# Side-chain changes in a minibinder against an alpha/beta hydrolase

The binder covers a surface of an alpha/beta hydrolase made up of one face of a helix, the neighbouring strand and nearby loops. This surface offers small and aromatic side chains as well as exposed backbone groups. The binder is a 71-residue miniprotein that meets it with its first two helices and the loop between them.

Target sequence: MATHVLTAPGLGSSGPQHWQTLWEQLIPGTKRIEQTSWDAPVCAAWVVHIEKEVAAAGPQVVIVAHSLACIAVAHWAAQTKRPIAGALLVAPPDAERPGFPPEALGFTPIPNKILPFKTIVVASTNDEYCSLDRATYFAATWGSRFINLGAKGHINAQSNLGEWTEGMQYLRELLPAGVKI

Starting binder sequence: MDDDDDDDDREEDERQIDRLKDFMESIREEGFSRDERRELLQLYIDRMVENSPSDELAEELDELADEFVDD

Predicted complex (target, then binder):
Amino acid sequence: MATHVLTAPGLGSSGPQHWQTLWEQLIPGTKRIEQTSWDAPVCAAWVVHIEKEVAAAGPQVVIVAHSLACIAVAHWAAQTKRPIAGALLVAPPDAERPGFPPEALGFTPIPNKILPFKTIVVASTNDEYCSLDRATYFAATWGSRFINLGAKGHINAQSNLGEWTEGMQYLRELLPAGVKI
Amino acid sequence: MDDDDDDDDREEDERQIDRLKDFMESIREEGFSRDERRELLQLYIDRMVENSPSDELAEELDELADEFVDD
């Protein structure tokens, strides 16, 4: 089975009720990018694991990142020479905000350059970790399509999205032609 | 890294124009003022031109942004 989707969870990983976890069970060819630490993340280490999984999956993969992993993908994209089909960047946090967790090391400065693949940023009007204004700033500087879900909190297990079928539509837009989910 | 092979450069420029159009449409209904929309588009354009320098592309993107905010 070829890998076409790589999920990248944020701080604390994604538990059994998270839409990422449900997608891994529903969508053939989906694999989670594992990290050595979910609770004391180091951006450089997260970038290494992203690069490793992309190398194994090949260029026809979409990365599906949530929260802090969105920032890690932006850092990875700035360093990599590997092509991918695209990235779905869900609920990026403002890592430059007051109160950003001090245990999360190396995520700042947030990259502010066009990402070298197709991207969609998905944001919420009431995400406590990122204002809508900052999310649109990220979309503008990364060259992403911007999606506002309305009041969906941090777009996580507590957001009551279930399998999040709307999000699968965005994933379909990024997948290579001929890849069915 | 530009070179004088116009066919490849034009195809890349068209992809960049399409990306800007997608972004423009994605923020159209978000309640930003005209000045805020133009500012967001300028952030996008500045990054795009920095990443792939071309006077022609920069002018096309600038014109598209002006037209968008004047709609």

The target's helix presents T136, Y137, A139, A140 and T141, its strand presents R145, F146 and N148, and its loops include N112 to L115 and G143. All structures here are computed, as is every judgement of whether a change helps, harms or preserves binding; nothing is measured. Each variant carries one change and is compared with the template, the best design up to that point.

## Y to F at position 44

Y44, in the binder's second helix, lies against the target's I114, A140 and G143 and hydrogen-bonds to the backbone of G143. Modelled in complex with the target, the Y to F variant is seemingly a much stronger binder, and it becomes the template.

The ring keeps its neighbours but loses the hydrogen bond, while the binder's R19 gains one to the backbone of the target's W142. The hydroxyl may have cost more to bury than its bond repaid, or may have hindered R19.

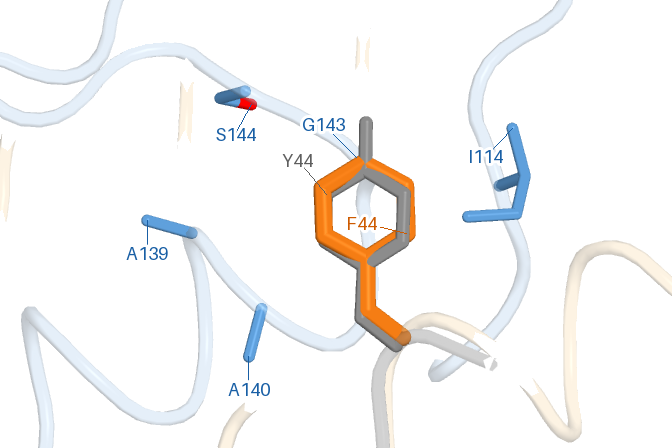
Y to F at position 44 beside target residues I114, A140 and G143, with the old side chain gray, the new one orange and the target's residues blue. Each close-up shows one of several predicted models, with close polar atoms joined by dashes; the description keeps to bonds found in a majority of the models.

## E to W at position 30

E30, in the binder's loop, rests against the target's F146 and N148 and hydrogen-bonds to N148. The W form is predicted to grip the target far less tightly and is set aside.

The variant cannot be placed reliably, so its contacts are unknown. Tryptophan probably fails to replace the polar link to N148, and its bulk may not fit.

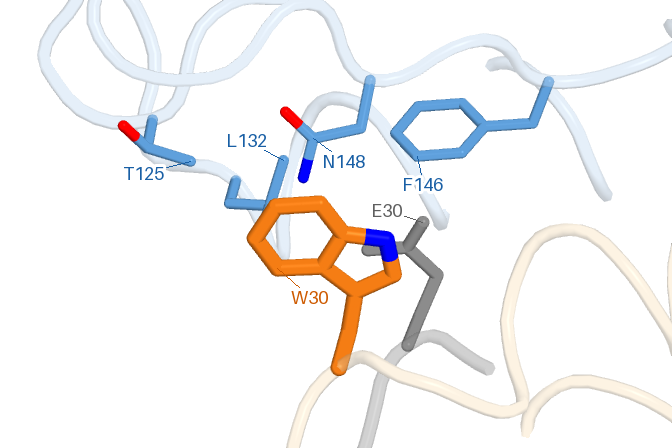
E to W at position 30, with target residues L132, F146 and N148.

## S to A at position 26

S26, in the binder's first helix, sits against the target's R145 and F146 and hydrogen-bonds to the backbone of F146. With alanine here, the modelled complex weakens sharply, and serine stays.

No trustworthy binding arrangement emerges. Because alanine is serine without its hydroxyl, the bond to the target's strand is the likely loss.

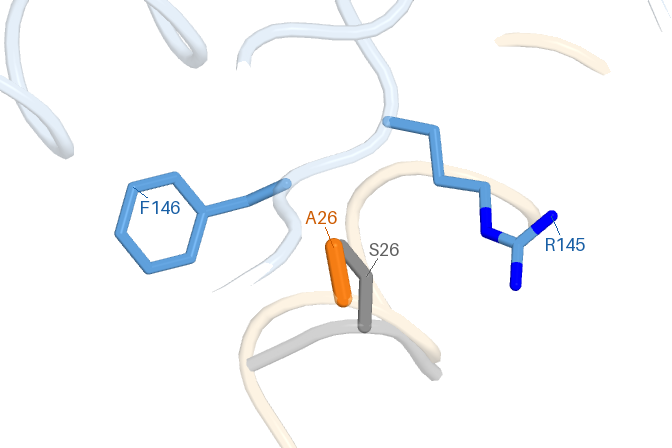
S to A at position 26, with the variant laid onto the earlier design's pose beside target residues R145 and F146.

## F to S at position 23

F23, also in the binder's first helix, covers the target's A139 and A140. When serine takes its place, predicted binding worsens greatly, so the template stands.

The binder's position again becomes uncertain. Alanines leave room for a large side chain to approach the target's helix, and a small polar serine presumably leaves that space unfilled.

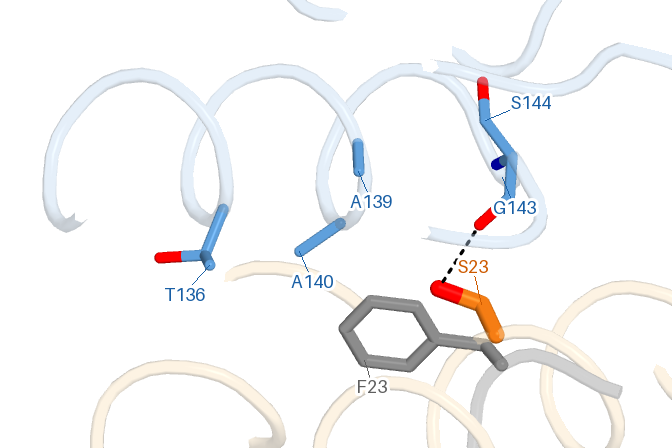
F to S at position 23, with target residues T136, A139 and A140.

## F to Y at position 32

F32, in the binder's loop, leans on the target's T136. On the prediction, I'd call tyrosine here a winner for binding, and the change is carried forward.

Y32 preserves that contact and adds hydrogen bonds to the target's D133 and T136, while the binder's L43 gains contact with the target's A140. Unlike the hydroxyl at position 44, this one appears to earn its place, probably because polar side chains are within reach.

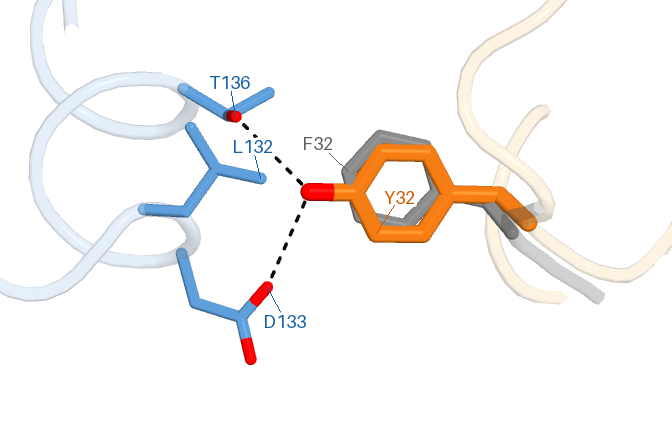
F to Y at position 32, with target residues L132, D133 and T136.

## M to F at position 48

M48, in the binder's second helix, touches the target's I114 in the current template. As a variant of that template, M to F is a weaker predicted binder and is dropped.

F48 only grazes I114. A flexible methionine can plausibly bend toward this loop in a way that a rigid ring cannot.

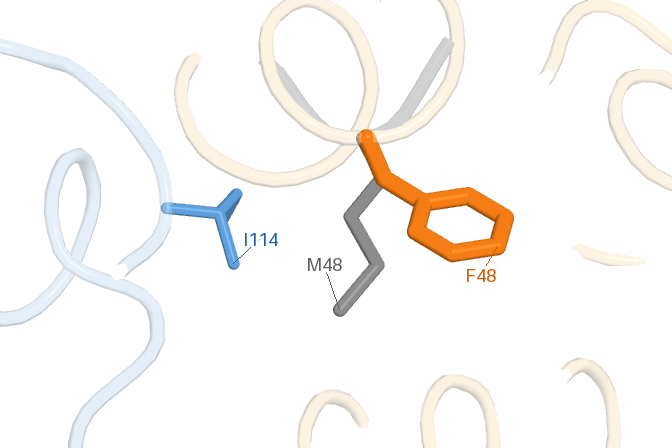
M to F at position 48, with target residue I114.

## L to V at position 43

L43, in the binder's second helix, meets the target's Y137 and A140. In the modelled complex, the valine variant seems about equal as a binder, and leucine is retained.

V43 keeps both partners and adds the target's T141. The site appears to accept a smaller aliphatic side chain without rewarding the extra contact.

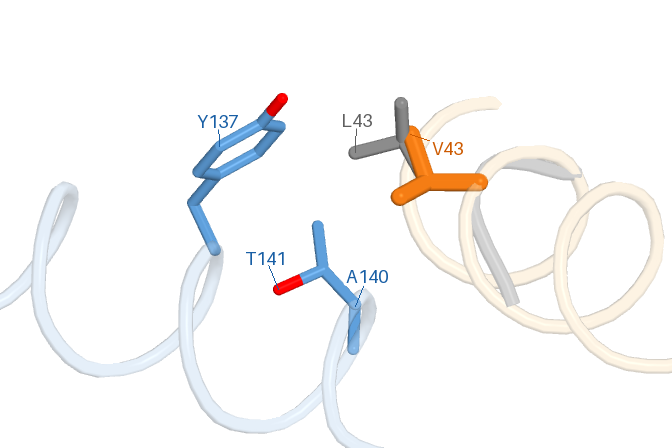
L to V at position 43, with target residues Y137, A140 and T141.

## L to I at position 43

Isoleucine now replaces the same leucine, which lies against the target's Y137 and A140. This form is expected to grip the target about as tightly, leaving the template unchanged.

Like valine, I43 touches Y137, A140 and T141. Together these variants suggest that nonpolar character matters more here than exact branching.

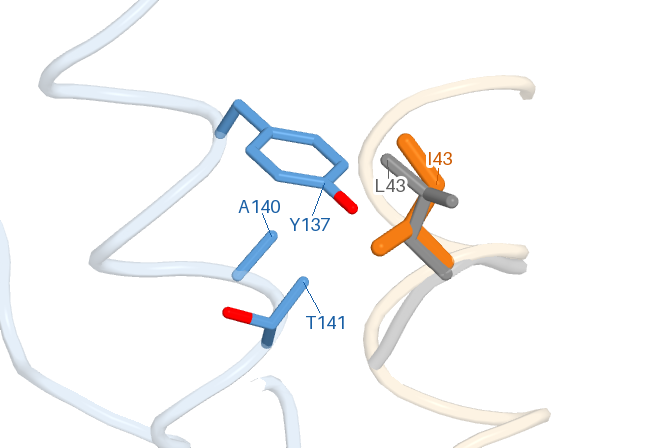
L to I at position 43, with target residues Y137, A140 and T141.

## D to M at position 4

D4, near the binder's acidic N-terminus, has no lasting contact with the target. After the change to methionine, the computed complex holds much as before, and the change is not adopted.

M4 also stays clear of the target, which probably explains why losing the charge matters so little.

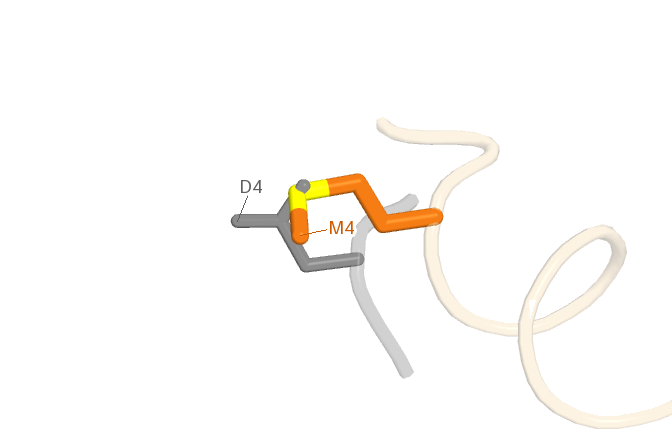
D to M at position 4, with no target residue close enough to be drawn.

## L to F at position 40

L40, in the binder's second helix, rests on the target's T136. With phenylalanine in its place, predicted binding improves, and this variant becomes the template.

F40 reaches both T136 and Y137 on the target. The broader ring likely covers more of the helix face and gains an aromatic neighbour.

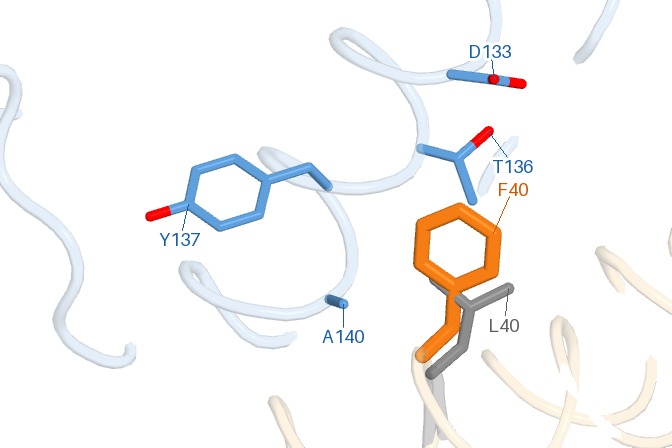
L to F at position 40, with target residues T136, Y137 and A140.

## F to E at position 44

The binder's F44 nestles among the target's I114, A140 and G143. I'd call glutamate here a heavy loser for predicted binding, and phenylalanine remains.

The model gives no dependable placement for this variant. Glutamate removes the ring and brings a charge to a largely nonpolar patch. The order of F, then Y, then E is consistent with a site that disfavors polar groups.

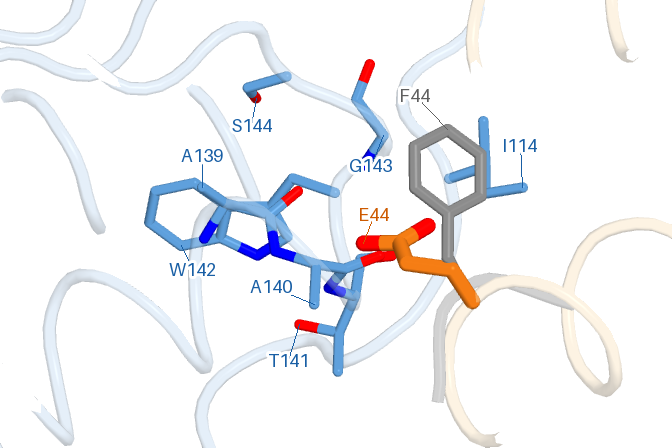
F to E at position 44, with the variant laid onto the earlier design's pose beside target residues I114, A140 and G143.

## Q to S at position 42

Q42 lies in the binder's second helix and does not consistently touch the target. Relative to the template, the serine variant is computed to bind more weakly and is discarded.

S42 makes no regular contact either, but the binder's adjacent L43 loses the target's A140. Direct contacts do not explain the result; serine's lower helix propensity may unsettle this segment.

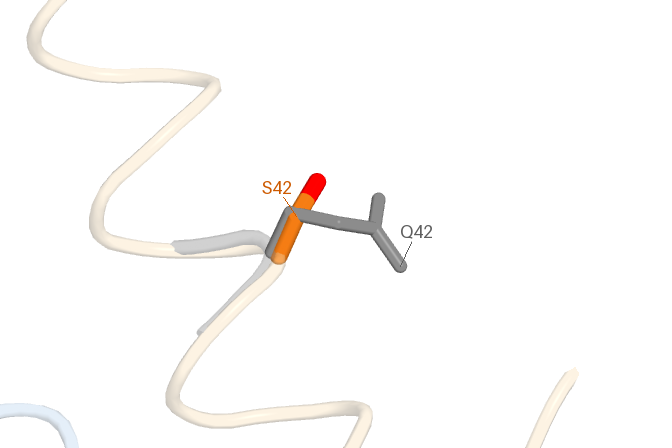
Q to S at position 42, with no target residue near enough to be drawn.

## R to H at position 19

R19, in the binder's first helix, hydrogen-bonds to the target's backbone at L115, F117, W142 and G143. Modelled with the target, the histidine variant appears a much weaker binder, so arginine is kept.

H19 touches and bonds to G143 alone. The binder's R47 gains packing against the target's N112, but its S26, L43 and F44 lose the target's R145, A140 and I114, respectively. Histidine probably lacks the reach and the spread of hydrogen-bond donors with which arginine bridges these backbone segments.

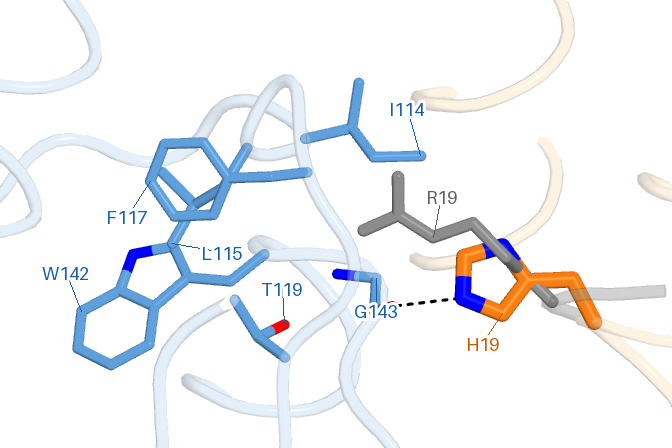
R to H at position 19, with target residues L115, F117, W142 and G143.

## F to V at position 40

The binder's F40 spans the target's T136 and Y137. The valine form is predicted to hold the target far less tightly and is not kept.

V40 merely brushes the target's T136 and A140. The binder's F23 trades a contact it has by now with the target's T136 for one with F146, while the binder's L43 and F44 lose A140 and I114, respectively. Predicted binding rises from V through L to F, suggesting that this position needs bulk and reach.

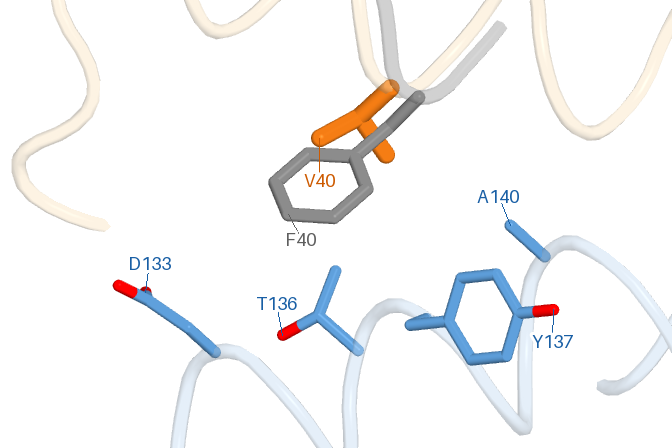
F to V at position 40, with target residues T136, Y137 and A140.

## F to L at position 23

In this template, the binder's F23 covers the target's T136, A139 and A140. Owing to the change to leucine, the modelled complex weakens greatly, and the ring is retained.

L23 reaches only A140. The binder's L43 picks up the target's T141, but its S26 loses R145, and its I27 and E30 lose their packing against the target's F146. Since serine also fares badly, a broad ring seems necessary, perhaps to seat the first helix against the strand.

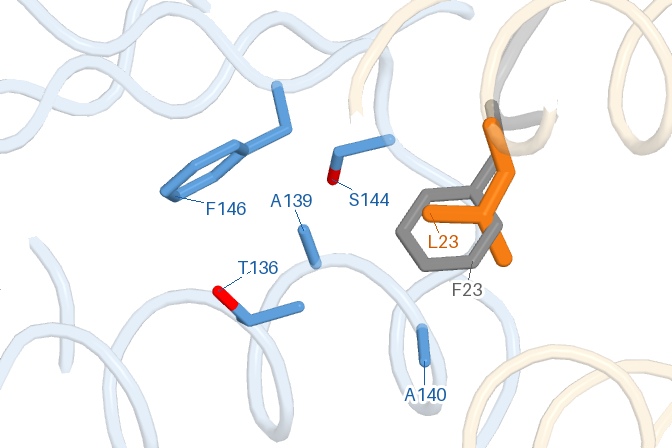
F to L at position 23, with target residues T136, A139, A140 and F146.

## F to L at position 68

F68, in the binder's third helix, forms no persistent contact with the target. With leucine here, predicted binding roughly holds, and the template stays as it is.

L68 likewise remains off the interface, the likely reason for the tolerance. The binder's F23 gains contact with the target's S144, to no evident benefit.

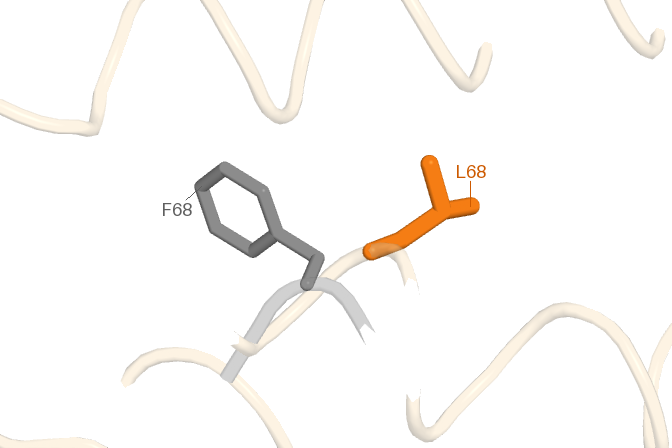
F to L at position 68, with no target residue in range to be drawn.

## The design with F44, Y32 and F40

The best design overall combines Y to F at position 44, F to Y at position 32 and L to F at position 40. It is predicted to bind far better than the starting design, and its interface is modelled with confidence.

Final binder sequence: MDDDDDDDDREEDERQIDRLKDFMESIREEGYSRDERREFLQLFIDRMVENSPSDELAEELDELADEFVDD

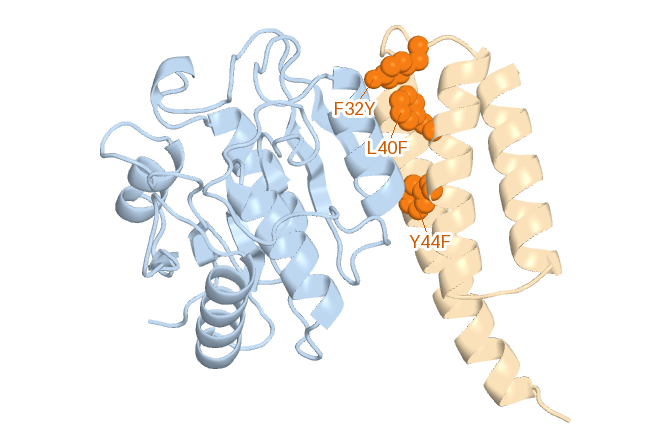
The whole final complex, with the target pale blue, the binder pale orange and the side chains that differ from the start as orange spheres.

## What this target wants from a binder

The predictions favor phenylalanine at binder positions 23, 40 and 44, covering the target's helix from T136 to A140 and extending to I114 and G143. Beside these rings, binder position 43 accepts leucine, valine or isoleucine, and position 48 does better with methionine than with phenylalanine.

They also favor polar groups with well-placed partners: R19 for the target's loop backbone, S26 for the backbone of F146, E30 for N148, and Y32 for D133 and T136. The binder's I27 and R47 add contacts, and its E50 forms a salt bridge with the target's K113, but these positions are untested.

The changes to avoid, by these predictions, are smaller side chains at binder positions 19, 23 and 40, a hydroxyl or negative charge at 44, loss of the hydroxyl at 26, and tryptophan at 30. Away from the interface, positions 4 and 68 tolerate the changes tried, but serine at 42 shows that a residue need not touch the target to affect predicted binding.